Engineering an antibody Fv against a molybdopterin synthase subunit

The target is the molybdopterin synthase sulfur carrier subunit from Phycisphaerae. Its modelled binding site spans several beta strands and the neighboring loops, and mixes hydrophobic and charged side chains. All structures here are computed, and every effect on binding is judged from those models rather than measured.

Target sequence: MKVDVLLFAQLADAVGARSLSVDMADGATVDDVMTRLAETHEPIRVMRETIAVALDERYVGEGTRVRDGCTLALIPPVSGG

Starting Fv: VH: EVQLVESGGGLVQPGGSLRLSCAASGYTGSNDYLNWVRQAPGKGLEWVGDIYPSLGITNYNQNFKDRFTISRDKSKNTAYLQMNSLRAEDTAVYYCARMTATIINDIYPVYWGQGTLVTVSS VL: DIQMTQSPSSLSASVGDRVTITCRASESVSDESRNHLNWFQQKPGKAPKLLIYSASSLQSGVPSRFSGSGSGTDFTLTISSLQPEDFATYYCHQNLKTEAAFGQGTKVEIK

Here is the predicted structure of the unmutated complex.
């Protein structure tokens, strides 16, 4: 299944992308997606413990299952604007 | 059904400022970027920047970042492009466009407004 | 700031011709799962219209004579049999990088 990932702020700048897409096995969780991204994107690996994850605009825990065509938003800590 | 309407275009002198609005009706989108794209007469499309409306996070074409600011008002479902220190070369039709980051039911939703003309001339 | 270069800048063709337009990105616009490369059509006085997303996926309502291919940095839009309504300007577009970008456009004109 395909999972779309949105990146923001300093995380997007460090990765050099506003979005990514990954192929995941059926039954995958948010934790599985984050692990896959951390394997190939050092900024995600480094910041992993500080990134908040939203699934389809709702904050979720790592045990949450993802669906084909869903969107994860990776929201790093941000300063006030 | 999503509709986008740009407004606020017009004639402005060099060095002036202008604020464009992009009002959306219908679907408000959960994963949409609201983009500003301009096109000078007889020229190609130029991406100006965008905003992710639910978070208010912006991205800019670096050529405009020092003069242009993108913002939104969630309660009005409206995005804005504030343009300062305008120059003759900023004369263009300014489009707003919503471009989702997701593919839903094998559809990549993209919606454009009809554009608003900005003329920078003395 | 990724550079998107289209070729050719313009072309003249007849109804029924096969037309090929290329787009080259200065950096890859592909990730593990998708090519973040889109094709738009624009007619004079109109807003652009999406034709192809993810390099090769045909948007709903777009005629099957349009097709896209490529990955990484090199992409192609093909019109298999040009129709009168296809005379327009075509733009590639990437939205992978934090700065999105359009190519400079390819104008397809009647010969």
């Amino acid at each position: 299944m395909k999972v779309d990932v949105l990146l923001f702020a300093q995380l997007a700048d460090a990765v050099g992308a506003r979005s990514l897409s990954v192929d995941m096995a059926d039954g995958a969780t948010v934790d599985d997606v984050m692990t896959r991204l951390a394997e190939t994107h050092e900024p995600i690996r480094v910041m992993r413990e500080t990134i908040a994850v939203a699934l389809d605009e709702r904050y979720v825990g790592e045990g949450t299952r993802v669906r084909d065509g869903c969107t994860l938003a990776l929201i790093p800590p941000v300063s006030g604007g | 059904e999503v509709q986008l309407v740009e407004s606020g275009g017009g004639l402005v002198q060099p060095g002036g400022s202008l604020r464009l609005s992009c009002a959306a009706s219908g679907y408000t989108g959960s994963n949409d970027y609201l983009n500003w794209v301009r096109q000078a007469p007889g020229k190609g499309l130029e991406w100006v920047g965008d905003i992710y409306p639910s978070l208010g996070i912006t991205n800019y074409n670096q050529n405009f970042k020092d003069r242009f600011t993108i913002s939104r008002d969630k309660s009005k479902n409206t995005a804005y492009l504030q343009m300062n220190s305008l120059r003759a070369e900023d004369t263009a039709v300014y489009y707003c466009a919503r471009m989702t980051a997701t593919i839903i039911n094998d559809i990549y939703p993209v919606y454009w407004g009809q554009g608003t003309l900005v003329t920078v001339s003395s | 700031d990724i550079q998107m270069t289209q070729s050719p800048s313009s072309l003249s063709a007849s109804v029924g011709d096969r037309v090929t337009i290329t787009c080259r990105a200065s950096e890859s616009v592909s990730d593990e799962s998708r090519n973040h490369l889109n094709w738009f059509q624009q007619k004079p006085g109109k807003a652009p219209k999406l034709l192809i997303y993810s390099a090769s996926s045909l948007q709903s309502g777009v005629p099957s004579r349009f097709s896209g291919s490529g990955s990484g940095t090199d992409f192609t839009l093909t019109i298999s049999s040009l129709q009168p309504e296809d005379f327009a300007t075509y733009y590639c577009h990437q939205n992978l990088k934090t700065e999105a970008a359009f190519g400079q456009g390819t104008k397809v004109e009647i010969k």

Binder residues are marked HC (heavy chain) or LC (light chain), and unmarked residues belong to the target. Numbering runs sequentially along each chain and follows no antibody scheme.

In the starting model, HC Y52, HC L55 and HC I57 of CDR-H2 gather around F8, while CDR-H3 rests on D4 and L6. HC D50 forms a salt bridge with R18, CDR-L3 hydrogen bonds to the same arginine, and CDR-L1 lies near S21. Each mutant is built from and compared with the parent sequence, meaning the best design so far.

HC T102H produces predicted binding equivalent to that of the parent sequence. Histidine keeps threonine's packing against D4 and also reaches L6. Nearby, HC N31 leaves T71, giving up a hydrogen bond, and replaces HC S30 against E57. The gains and losses may cancel, and the change is not kept.

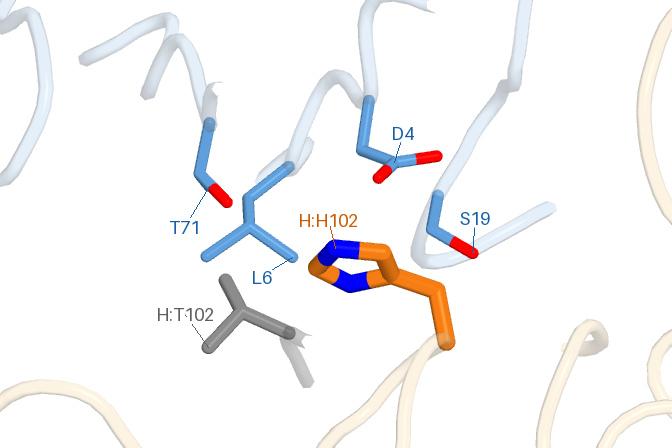
HC T102H near D4, L6, S19 and T71, with the old binder laid onto the new pose, the old side chain gray, the new one orange and target residues blue. Throughout, dashed lines are the polar contacts of just the one model drawn; some don't hold up in repeat predictions, and the text doesn't count them.

In the LC R34K mutant, the modelled interaction with the target is preserved. Arginine makes a salt bridge with D4 and a hydrogen bond to S21, whereas the shorter lysine only grazes D4, S19 and S21. Those bonds apparently add little, perhaps because water competes for them. Arginine stays.

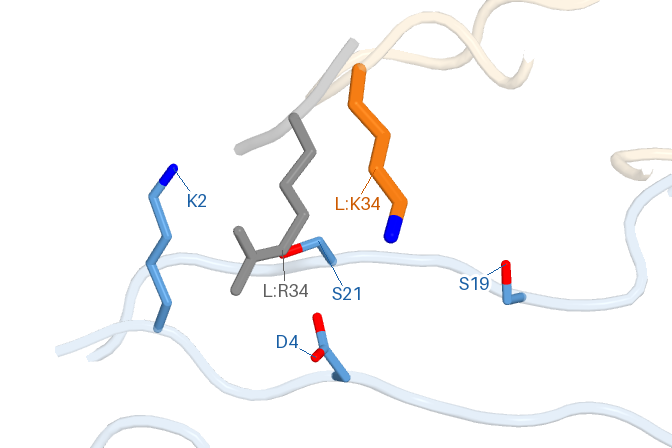
LC R34K with target residues K2, D4, S19 and S21.

The predicted effect of HC A101D on binding is neutral. Alanine's contact with L6 gives way to a hydrogen bond from aspartate to S19, while HC N31 loses its bond to T71 and touches E57. The new bond may only repay what is lost, and the parent sequence stands.

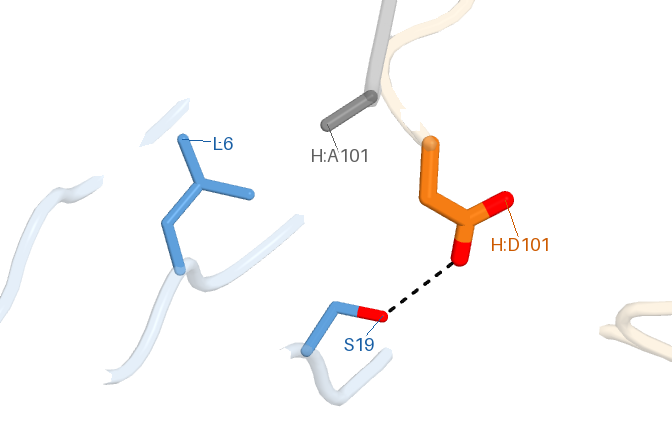
HC A101D with target residues L6 and S19.

Introducing HC S30N, HC N59S and LC E32N together leaves the computed affinity about the same. HC position 30 loosens its contact with E57, and HC position 59 remains at the fringe of R18. LC position 32 trades a salt bridge with R36 and packing on V22 for a hydrogen bond to the S21 backbone. The individual effects cannot be separated, and none of the changes is retained.

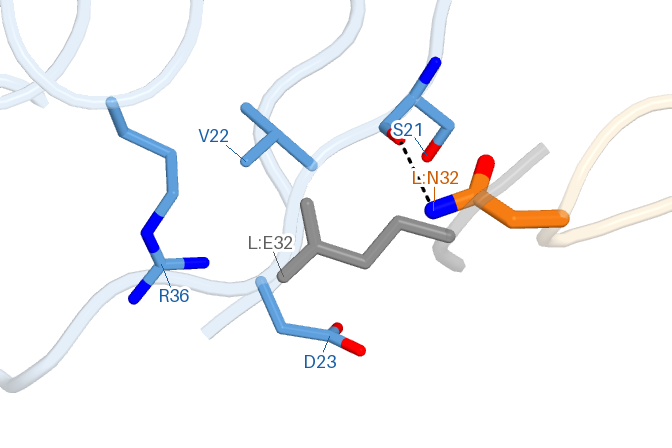
LC E32N with target residues S21, V22, D23 and R36.

With LC A100G included, the binder is expected to underperform the parent sequence. Alanine only brushes R18, and the mutant cannot be placed reliably, so contacts do not explain the loss. Glycine may make CDR-L3 more flexible, a likely cost for a loop that binds through its backbone. The change is discarded.

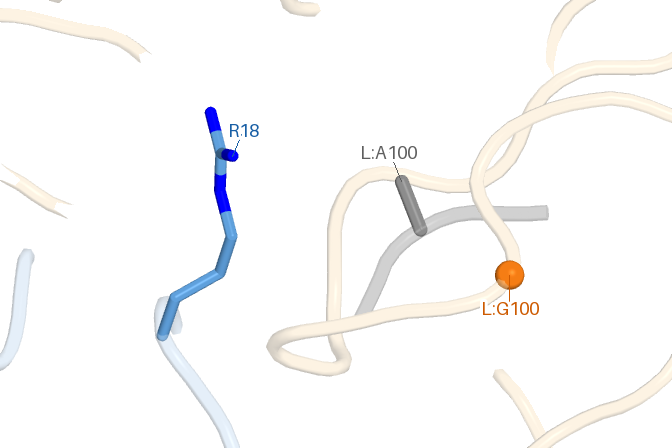
LC A100G with target residue R18.

If HC D50W is tested, it is predicted to come out far behind the parent sequence. Aspartate pairs with the positive charge of R18, which the bulky, neutral tryptophan cannot do in the same way. The mutant has no dependable pose, but a lost salt bridge and crowding are both plausible causes. Aspartate remains.

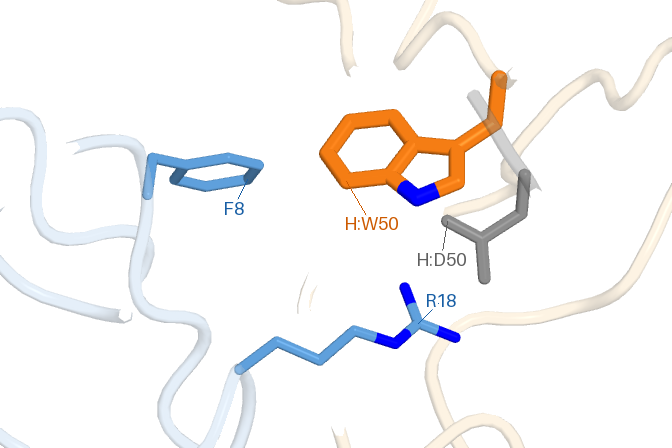
HC D50W with target residues F8 and R18.

HC T102F gives computed binding comparable to that of the parent sequence. The ring leaves threonine's partner, D4, to lie against L6 and T71, and HC N31 again loses its hold on T71. Like histidine, phenylalanine seems to exchange contacts without net benefit, so threonine stays.

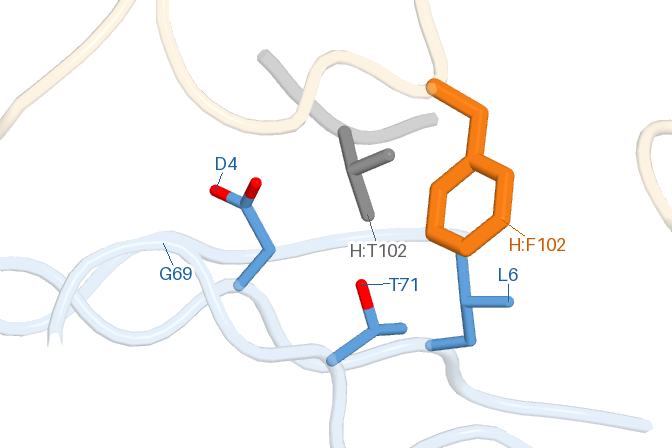
HC T102F with target residues D4, L6, G69 and T71.

In the HC A101V mutant, the predicted interaction is strengthened. Where alanine touches L6, valine packs against R18 and S19, and its backbone hydrogen bonds to S19. HC Y33 also meets R18, HC N31 reaches L6 and LC K97 settles against G16, although CDR-L1 loses some contact with L20 and S21. The branched side chain may seat CDR-H3 better beside the target strand. This mutant becomes the parent sequence.

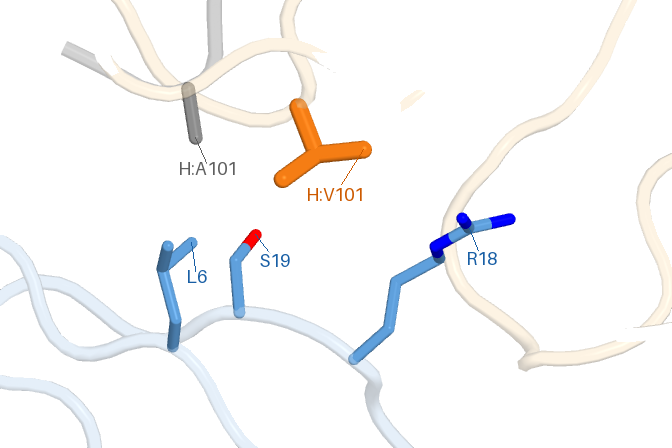
HC A101V with target residues L6, R18 and S19.

The computed effect of HC I103V is neutral. Isoleucine makes only glancing contact with D4, and valine does likewise with K2. In this pose, removing a methyl group probably costs little because the side chain is hardly engaged. The change is not adopted.

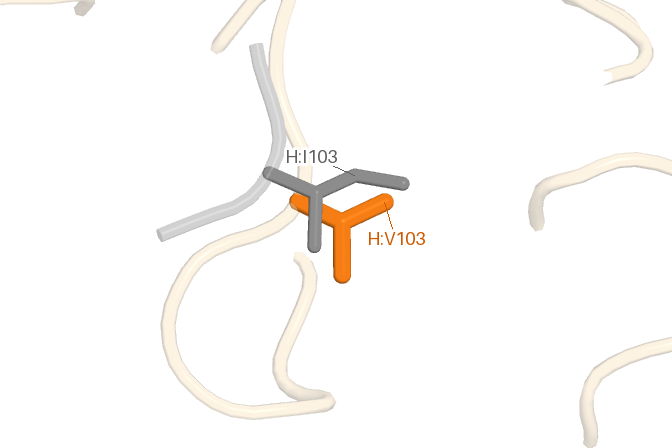
HC I103V, with no target residue close enough to be drawn.

Introducing LC K97P greatly lowers the predicted affinity. Lysine lies against G16 and hydrogen bonds to its backbone. Proline loses both interactions, though the main-chain bond to R18 survives. Proline has no hydrogen bond donor and restricts backbone geometry, and either property could account for the loss. The parent sequence keeps lysine.

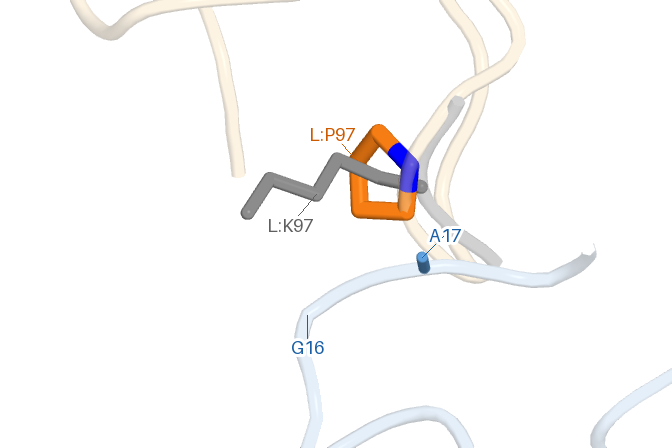
LC K97P with target residues G16 and A17.

With HC Y33N, HC L55F and LC L96V all included, the binder is expected to fall short of the parent sequence. Phenylalanine extends leucine's contacts with F8 and I75 to A54, E57 and A73. However, HC N33 scarcely reaches R18, on which tyrosine rests, and LC V96 loses the packing against A17 while keeping its backbone bond to R18. LC K97 also loses its bond to G16. The set is rejected, though this result alone cannot assign blame.

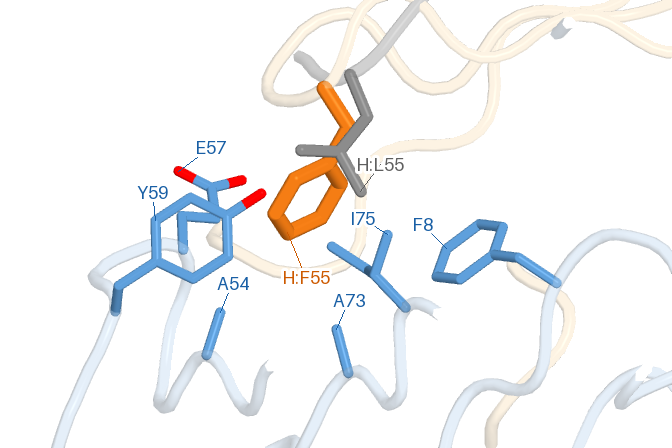
HC L55F in the combined mutant, with target residues F8, A54, E57, Y59, A73 and I75.

If HC L55F is tested alone, it is predicted to come out ahead of the parent sequence. The ring keeps leucine's partners, F8 and I75, and adds A54, E57, Y59 and A73, while HC Y52 gains contact with E57. A broad aromatic side chain appears to fill this largely hydrophobic patch more completely. The preceding loss therefore probably arises from HC Y33N, LC L96V or both. HC L55F joins HC A101V in the parent sequence.

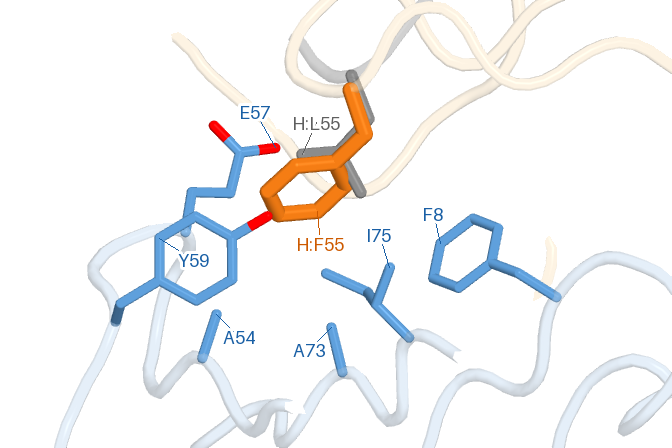
HC L55F alone, with target residues F8, A54, E57, Y59, A73 and I75.

HC F55G produces far looser predicted binding than the parent sequence. Glycine removes the whole side chain covering the patch around F8 and I75, and no trustworthy pose emerges. The order of phenylalanine, then leucine, then glycine suggests that nonpolar bulk here anchors the interface. Phenylalanine is retained.

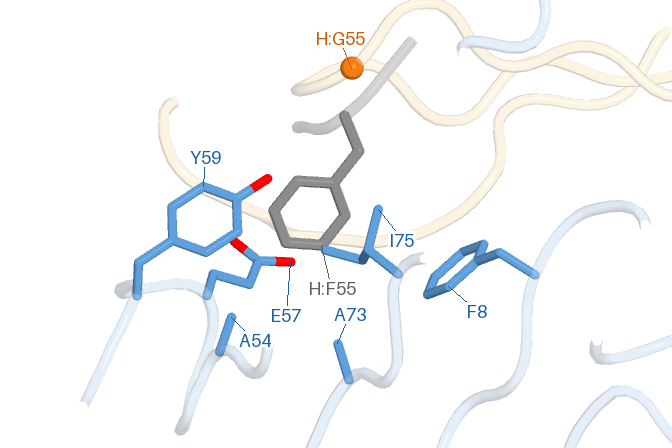
HC F55G laid onto the earlier design's pose, with target residues F8, A54, E57, Y59, A73 and I75.

In the mutant combining LC D31N, LC K97R and LC A100L, the modelled interaction is strengthened. LC N31 remains peripheral, as the aspartate is. LC R97 keeps lysine's hydrogen bonds to G16 and R18 and packs against G16, and LC L100 rests on R18, which alanine hardly reaches. Meanwhile, HC V101 loses its packing on R18, but HC I103 gains a backbone hydrogen bond to D4 and contacts with S19 and L20. Better enclosure of R18 and a reseated CDR-H3 may both help, though no single change can be credited. All three enter the parent sequence.

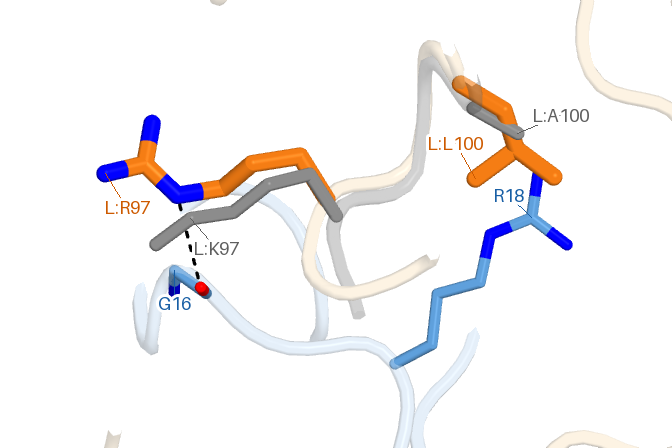
LC K97R and LC A100L with target residues G16 and R18.

The joint effect of HC P53V, HC V101P and HC T102V on predicted binding is neutral. HC position 53 has no persistent target contact in either form. HC P101 loses valine's backbone bond to S19, and HC V102 gives up threonine's packing on D4. In return, HC I103 packs against D4 and L6, and HC N105 takes over its backbone bond to D4. The loop seems to compensate by rearranging, and the changes are not kept.

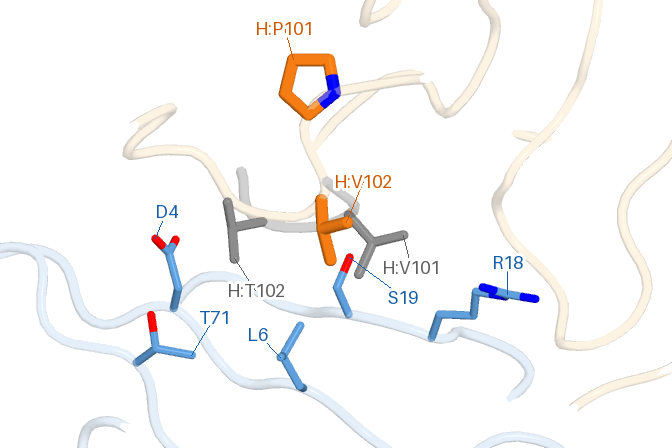
HC T102V and HC V101P with target residues D4, L6, R18, S19 and T71.

The best design overall carries HC L55F, HC A101V, LC D31N, LC K97R and LC A100L. It is predicted to bind far better than the starting Fv, and its interface is modelled with confidence.

Final Fv: VH: EVQLVESGGGLVQPGGSLRLSCAASGYTGSNDYLNWVRQAPGKGLEWVGDIYPSFGITNYNQNFKDRFTISRDKSKNTAYLQMNSLRAEDTAVYYCARMTVTIINDIYPVYWGQGTLVTVSS VL: DIQMTQSPSSLSASVGDRVTITCRASESVSNESRNHLNWFQQKPGKAPKLLIYSASSLQSGVPSRFSGSGSGTDFTLTISSLQPEDFATYYCHQNLRTELAFGQGTKVEIK

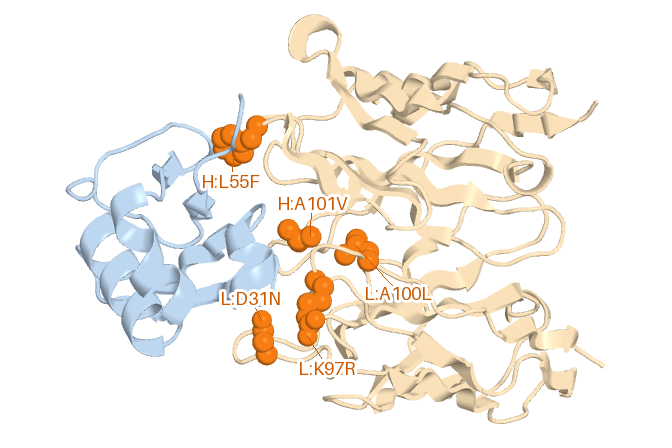
The whole final complex, with the target pale blue, the binder pale orange and side chains that differ from the start as orange spheres.

For this target, the predictions favor a large aromatic side chain at HC 55 over the patch around F8, Y59 and I75, flanked by HC Y52 and HC I57. They favor surrounding R18 with a negative charge at HC 50 and packing from HC Y33 and LC L100, although these last two are tried only in combinations. CDR-L3 supplies backbone bonds to R18, with lysine or arginine at LC 97 reaching G16. CDR-H3 bonds through its backbone to S19 and D4, does better with valine than alanine at HC 101, and tolerates varied side chains at HC 102. The starting salt bridges of CDR-L1 appear dispensable. The models argue against glycine at HC 55 or LC 100, tryptophan at HC 50, proline at LC 97, and shrinking HC Y33 and LC L96 together.